The target is a bacterial DUF2283 domain-containing protein: MKFHYYPETDSLYIDLAERPSAESREVAPGVVLDFDAEGRLVGIDIDHASQVADLSRLEAVELPLASLSLER

The starting binder is a nanobody of 124 residues: QVQLQESGGGLVQAGGSLRLSCAASGRTSSLFTMGWFRQAPGKEREFVAAINLYDGTTYDADSVKGRFAISRDNAKNTVYLQMNSLKPEDTAVYYCAAAERYRVGISEAQYDYWGQGTQVTVSS

Computed backbone of the complex, before any changes:
Amino acid sequence: MKFHYYPETDSLYIDLAERPSAESREVAPGVVLDFDAEGRLVGIDIDHASQVADLSRLEAVELPLASLSLER
Amino acid sequence: QVQLQESGGGLVQAGGSLRLSCAASGRTSSLFTMGWFRQAPGKEREFVAAINLYDGTTYDADSVKGRFAISRDNAKNTVYLQMNSLKPEDTAVYYCAAAERYRVGISEAQYDYWGQGTQVTVSS
Repeated sequence: MKFHYYPETDSLYIDLAERPSAESREVAPGVVLDFDAEGRLVGIDIDHASQVADLSRLEAVELPLASLSLER
Repeated sequence: QVQLQESGGGLVQAGGSLRLSCAASGRTSSLFTMGWFRQAPGKEREFVAAINLYDGTTYDADSVKGRFAISRDNAKNTVYLQMNSLKPEDTAVYYCAAAERYRVGISEAQYDYWGQGTQVTVSS
């Protein structure tokens, strides 16, 4: 699972799978879900991300992590 | 606000090669993906290939896999479609498309900007 923040647009993309998207749905203002050709979720695009969430803090509880990587 | 200009189309014999170019201009800093679609006479427009401009990830349609390759030159805001081993069924108008979204899409509805198209004709 990869998180990528785009400061130029204040958008956050949550990358759940590497498959291409065949359909996108806006499920709430500024929240778009990307689905593959089989209807499986591959990503989540959140606009105005700094207004929706505290981007300075990430907490994971009970996540079965094998590794964690932070890039600048 | 974004303009796409295709070039490089033309007439080529079967088995030949051709390289298409698509130059983007205008507010290009908002673009995350670019791709190619094609429309043969009497058929619906179909996905050919796309590239994520940020990480360089590419996706090719099965019908062109191994024969066509999409690439980018971000310094020129340009993507290319290298078309090898061309067949008569590759004859179509080829359209460049671009989107302001990170995930590469295979559907027309996922693309925000379109070029006017360039004709590719493959003769036997």

The site comprises strands and loops of the target. Binder CDR1 and CDR2 lie near target H4, Y6 and P20, while CDR3 reaches across target Y13, D15 and the stretch from A17 to S24. Numbering is sequential along each chain, with no antibody scheme applied.

All structures are modelled, and every outcome comes from comparing predicted interfaces, so nothing here is measured. Each trial is compared with the parent sequence, meaning the best design so far, and its swaps are carried forward only if they bring a predicted gain.

## Trial 1: Q110D

The CDR3 swap Q110D gives a predicted loss. Binder Q110 hydrogen-bonds to target S21 and S24 and rests against A22. Aspartate is shorter, charged and unable to donate a hydrogen bond, so it may suit these serines poorly, though the variant has no reliable pose to inspect.

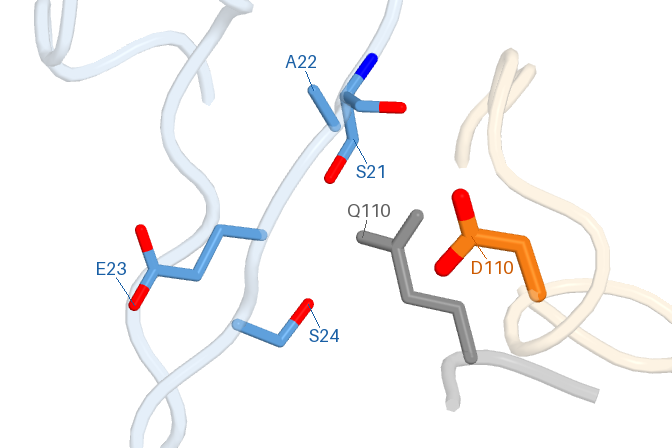
Q110D near target S21, A22, E23 and S24, with the old side chain in gray, the new one in orange and target residues in blue. Dashes in these pictures mark polar contacts in a single prediction; the description keeps to bonds found in a majority of the models.

## Trial 2: R103W

With R103W in CDR3, the design is less likely to bind, by the model. Binder R103 forms a salt bridge with target D15, hydrogen-bonds to Y13 and the backbone of A17, R19 and V42, and lies against D34. A bulky, neutral indole probably cannot replace that network, and the variant's placement is uncertain.

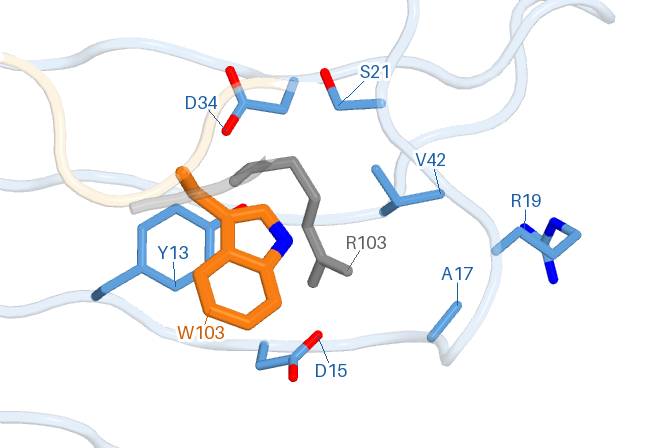
R103W among target Y13, D15, A17, R19, S21, D34 and V42.

## Trial 3: Y102M+Q110N

Y102M+Q110N, both in CDR3, brings a predicted loss. Methionine removes the ring that rests on target Y6 and Y13, and asparagine shortens the amide that reaches target S21 and S24. No dependable pose emerges, and either swap could be responsible.

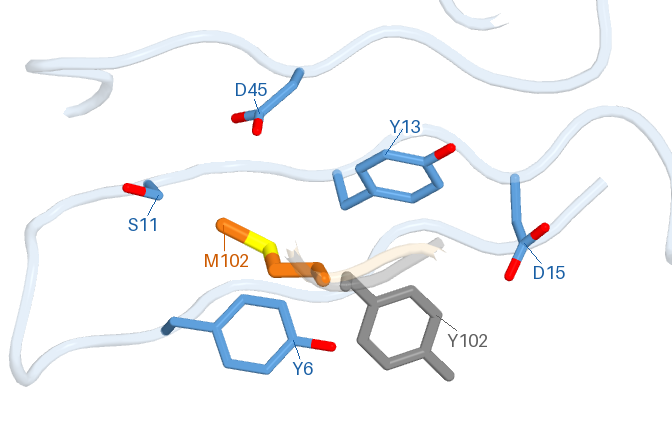
Y102M beside target Y6, S11, Y13, D15 and D45.

## Trial 4: Y102H+R103K

Y102H+R103K yields a predicted gain. Binder H102 stays against target Y6 and Y13 and adds a hydrogen bond to D45. Binder K103 keeps the salt bridge to target D15 and the backbone bonds to A17 and R19, but gives up those to Y13 and V42. Elsewhere, binder R101 loses its salt bridge to target D34.

The pair preserves a ring and a positive charge, which may be why it fits, but neither swap can be credited alone. Both enter the parent sequence.

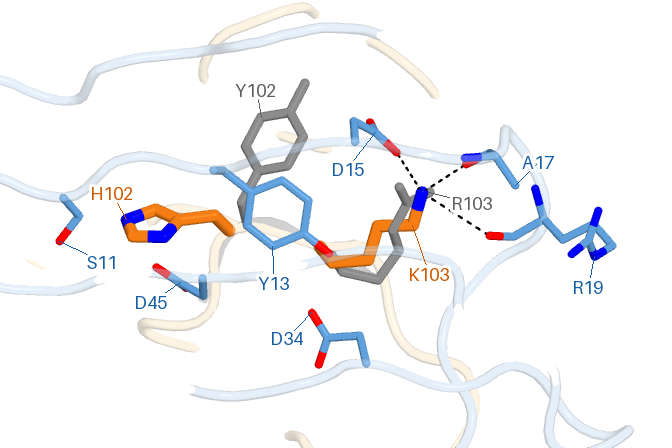
Y102H+R103K with target S11, Y13, D15, A17, R19, D34 and D45.

## Trial 5: Q110Y

For Q110Y, the result is a predicted loss. The tyrosine still touches target S21, but the hydrogen bonds to S21 and S24 disappear, along with the contact to A22. As with aspartate, the likely problem is losing an amide with the reach to engage both serines.

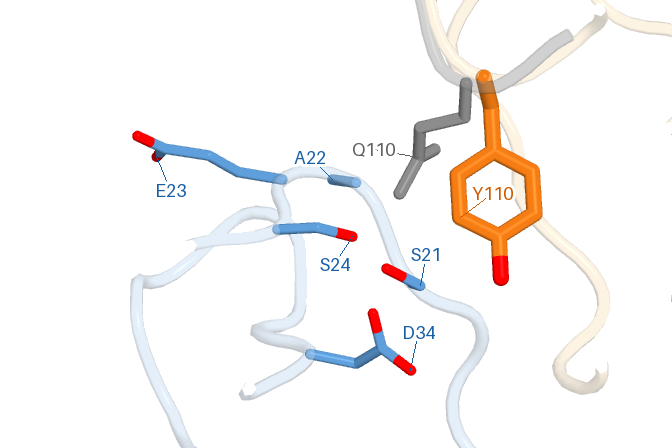
Q110Y near target S21, A22, E23, S24 and D34.

## Trial 6: Y59G

Y59G in CDR2 leaves the prediction essentially unchanged. Glycine gives up the ring's contact with target P20. Meanwhile, binder N52 gains a hydrogen bond to target Y6, and binder D55 comes near the like charge of target D15. The proline contact may be dispensable, or these shifts may offset its removal.

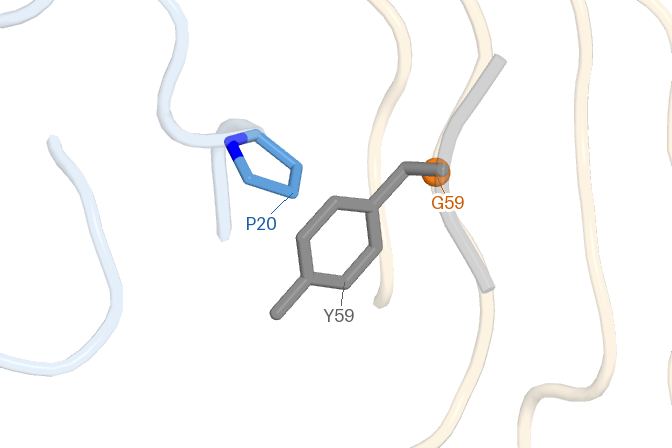
Y59G next to target P20.

## Trial 7: Y54L+H102E

Y54L+H102E makes the design less likely to bind, by the model. In CDR2, binder L54 only grazes target Y6, where the tyrosine sat firmly. Binder E102 gains a salt bridge to target K2 and hydrogen bonds to H4 and Y6, but leaves Y13 and D45. The new polar contacts apparently fail to make up for the lost rings, though the two swaps cannot be separated.

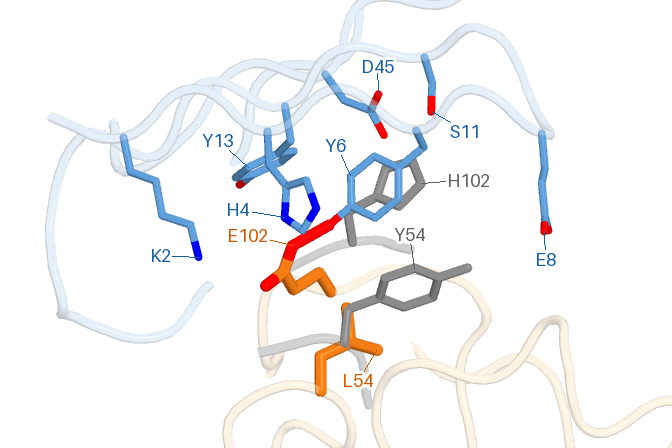
Y54L+H102E with target K2, H4, Y6, E8, S11, Y13 and D45.

## Trial 8: K103M+I106M

A large predicted loss follows K103M+I106M in CDR3. Methionine resembles lysine in shape but can neither pair with target D15 nor donate hydrogen bonds to the backbone of A17 and R19. The other swap replaces the branched side chain lying on target P20 and A22. Both could matter, and the model settles on no clear pose.

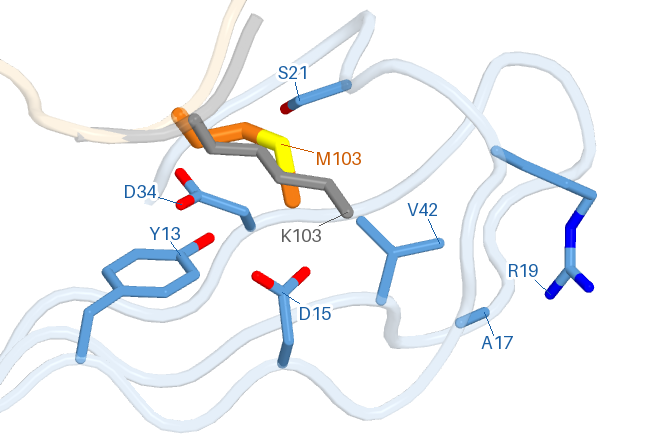
K103M among target Y13, D15, A17, R19, S21, D34 and V42.

## Trial 9: G105R

G105R in CDR3 makes no appreciable predicted difference. Where glycine only brushes target S21, arginine lies against it and forms a salt bridge with D34. Binder R101 also pairs with target D45 and D47, while binder K103 and Q110 lose some packing. Extra salt bridges need not help, perhaps because charged groups must shed water to form them.

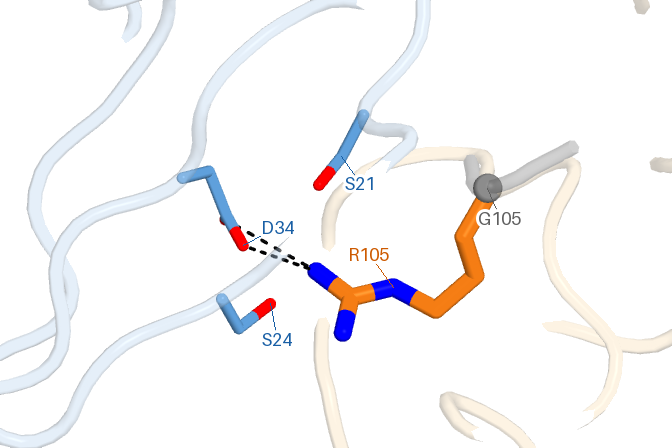
G105R near target S21, S24 and D34.

## Trial 10: D55Y

With D55Y in CDR2, the design is more likely to bind, by the model. Binder D55 forms a salt bridge with target K2, whereas the tyrosine settles against target H4 and Y6 and hydrogen-bonds to the backbone of Y5. Binder N52 also gains a hydrogen bond to target Y6. Covering these strand residues with a ring seems worth more than the ion pair, and Y55 joins the parent sequence.

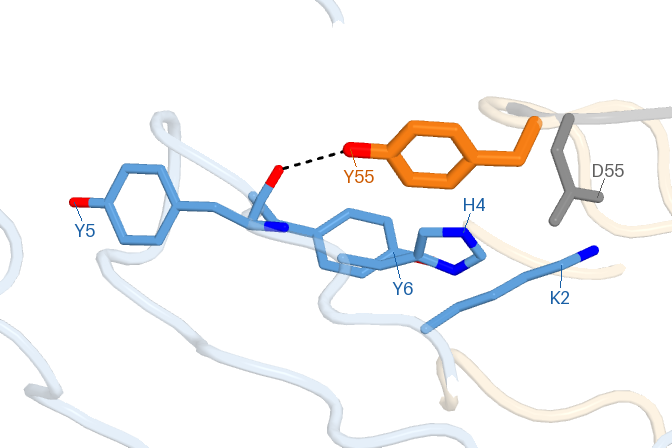
D55Y beside target K2, H4, Y5 and Y6.

## Trial 11: I106Y+S107L

I106Y+S107L in CDR3 produces a large predicted loss. Binder I106 rests on target P20 and A22 and pairs backbone to backbone with S21, while binder S107 only skims the surface. Enlarging both side chains may crowd this close approach, but the pose is too uncertain to tell.

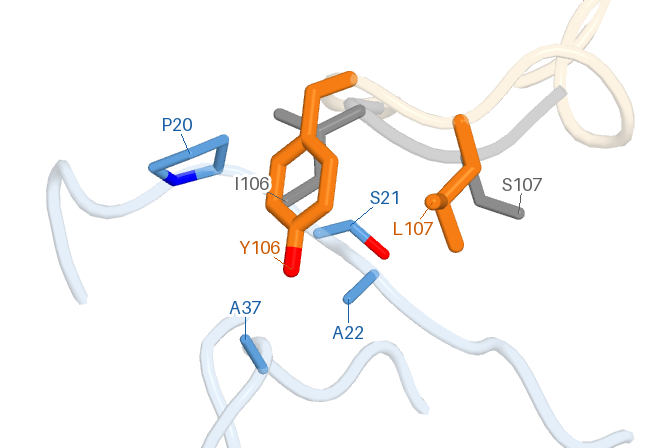
I106Y+S107L near target P20, S21, A22 and A37.

## Trial 12: K103Y+Q110H

K103Y+Q110H is much less likely to bind, by the model. Binder Y103 retains the backbone bonds to target A17 and R19, but has no charge to offer D15. Binder H110 makes no lasting contact, abandoning target S21 and S24. Filling the space at 103 seems insufficient, although both swaps remove polar interactions and either may drive the loss.

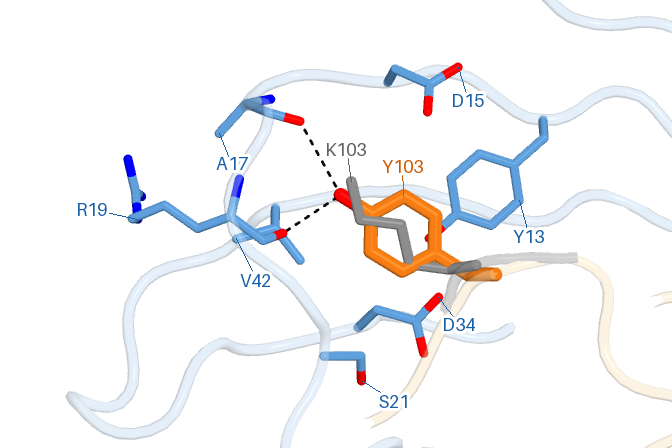
K103Y among target Y13, D15, A17, R19, S21, D34 and V42.

## Trial 13: N52W+Y59D

The CDR2 pair N52W+Y59D gives a large predicted loss. Tryptophan replaces a small amide that hydrogen-bonds to target Y6, and aspartate puts a charge where a ring lay on target P20. Crowding or a poorly placed charge could be the cause, but there is no trustworthy pose to distinguish them.

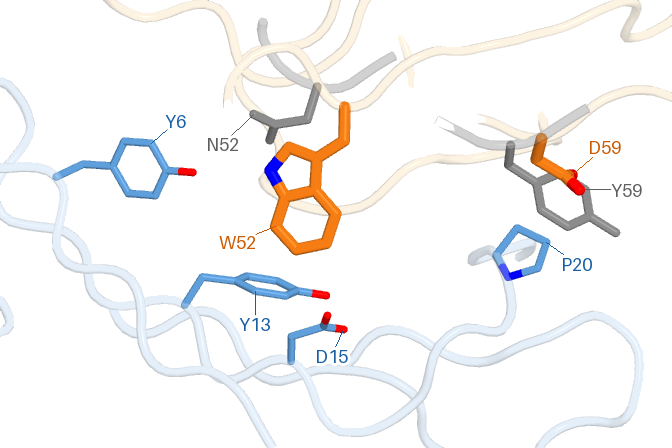
N52W+Y59D with target Y6, Y13, D15 and P20.

## Trial 14: G105S

G105S brings a predicted gain. In place of glycine's glancing touch, serine sits against target S21 and hydrogen-bonds to its backbone, although binder K103 and Q110 give up some packing. Arginine also reaches that residue but lacks this bond, which suggests that a short hydroxyl side chain is the useful addition. The parent sequence now carries S105.

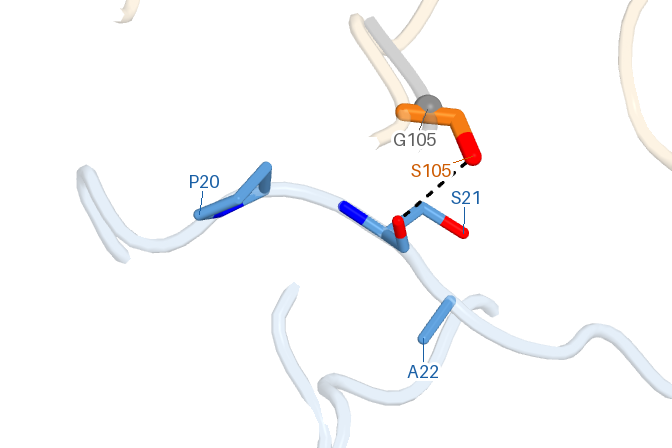
G105S beside target P20, S21 and A22.

## Trial 15: S30H+H102Y

S30H+H102Y comes out about level with the parent sequence in the model. In CDR1, binder H30 just reaches target T9, where serine had no stable contact. Binder Y102 stays on target Y6 and Y13 and trades the hydrogen bond to D45 for bonds to T9 and S11. The two rings may offer comparable ways of occupying this spot.

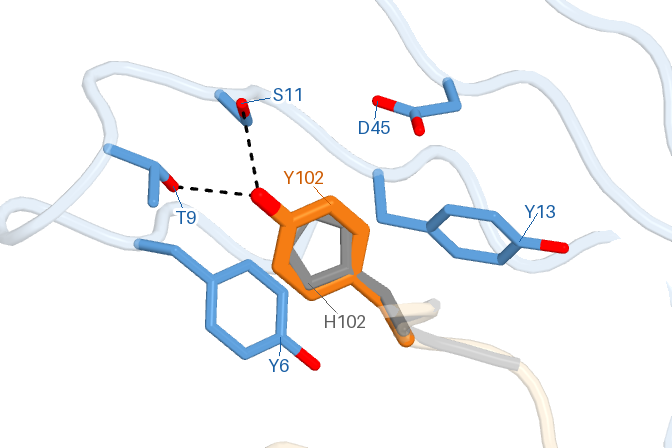
H102Y with target Y6, T9, S11, Y13 and D45.

## Trial 16: S30H

Alone, S30H gives neither a predicted gain nor a loss. The histidine again only grazes target T9, probably too lightly to matter. This implies that H102Y is also roughly neutral in this background.

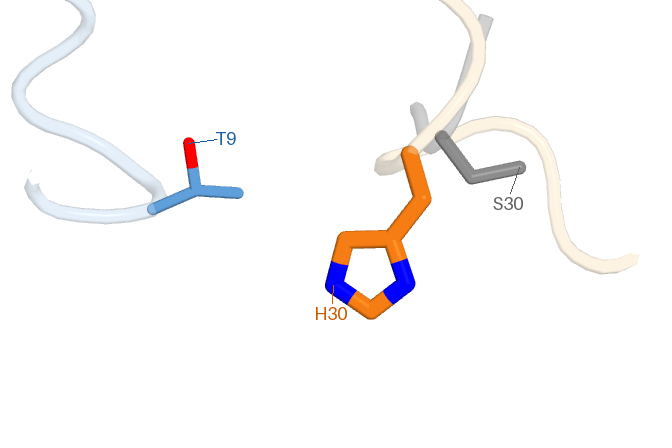
S30H near target T9.

## Trial 17: Y59M

Y59M leads to a predicted loss. Methionine lies against target P20 just as tyrosine does, and glycine was tolerated here in an earlier parent sequence. The contacts do not explain this result.

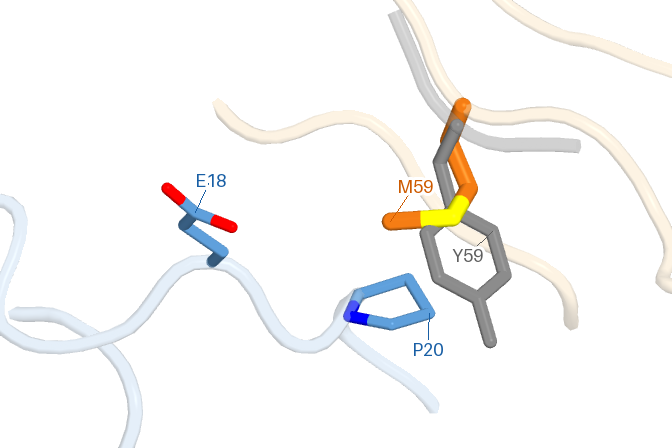
Y59M near target E18 and P20.

## Trial 18: I106L

With I106L, the design is less likely to bind, by the model. Leucine keeps the contacts with target P20 and A22 and the backbone pairing with S21, and binder R101 even regains its salt bridge to target D34. No lost contact accounts for the outcome. Isoleucine's branch next to the backbone may favor the extended shape this pairing needs.

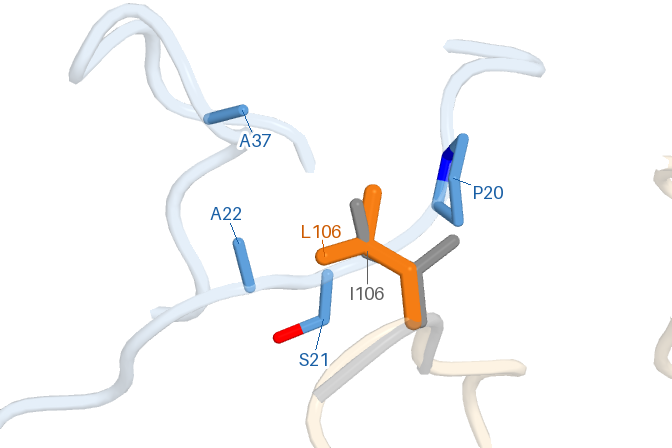
I106L beside target P20, S21, A22 and A37.

## What the target wants

The best design carries D55Y+Y102H+R103K+G105S. It has a confidently modelled interface and shows a large predicted gain over the start.

Its sequence is: QVQLQESGGGLVQAGGSLRLSCAASGRTSSLFTMGWFRQAPGKEREFVAAINLYYGTTYDADSVKGRFAISRDNAKNTVYLQMNSLKPEDTAVYYCAAAERHKVSISEAQYDYWGQGTQVTVSS

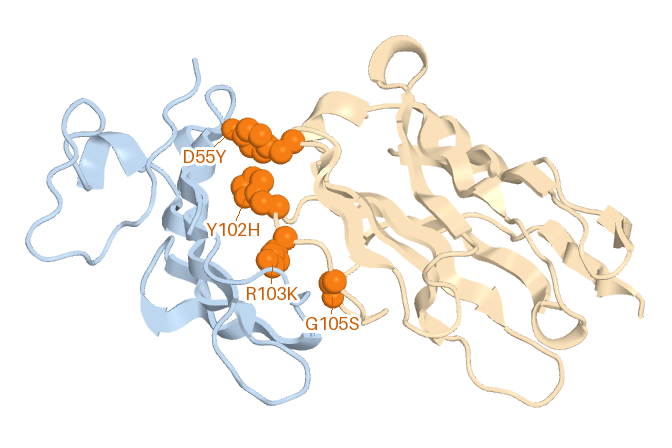
The final complex, with the target in pale blue, the binder in pale orange and side chains that differ from the start as orange spheres.

The predictions favor a positive side chain at binder 103, here lysine, facing target D15 and the backbone of A17 and R19. Every design lacking that charge fares worse. Along target P20 to S24, they favor backbone pairing through binder V104 and I106, a small hydrogen-bonding serine at 105, isoleucine's particular shape at 106, and glutamine at 110 to reach target S21 and S24.

Around target H4, Y6 and Y13, the model prefers rings: tyrosine at binder 55 and either histidine or tyrosine at 102, supported by F32, Y54 and the hydrogen bond from N52. Binder 30 appears to matter little, while 59 tolerates glycine but not methionine.

The predictions argue against neutralizing binder 103, replacing Q110 or I106, and, on the evidence of paired swaps only, adding bulk at 52 or 107. They also give little reason to add salt bridges at the edges, since the final design does without the original ones to target K2 and D34.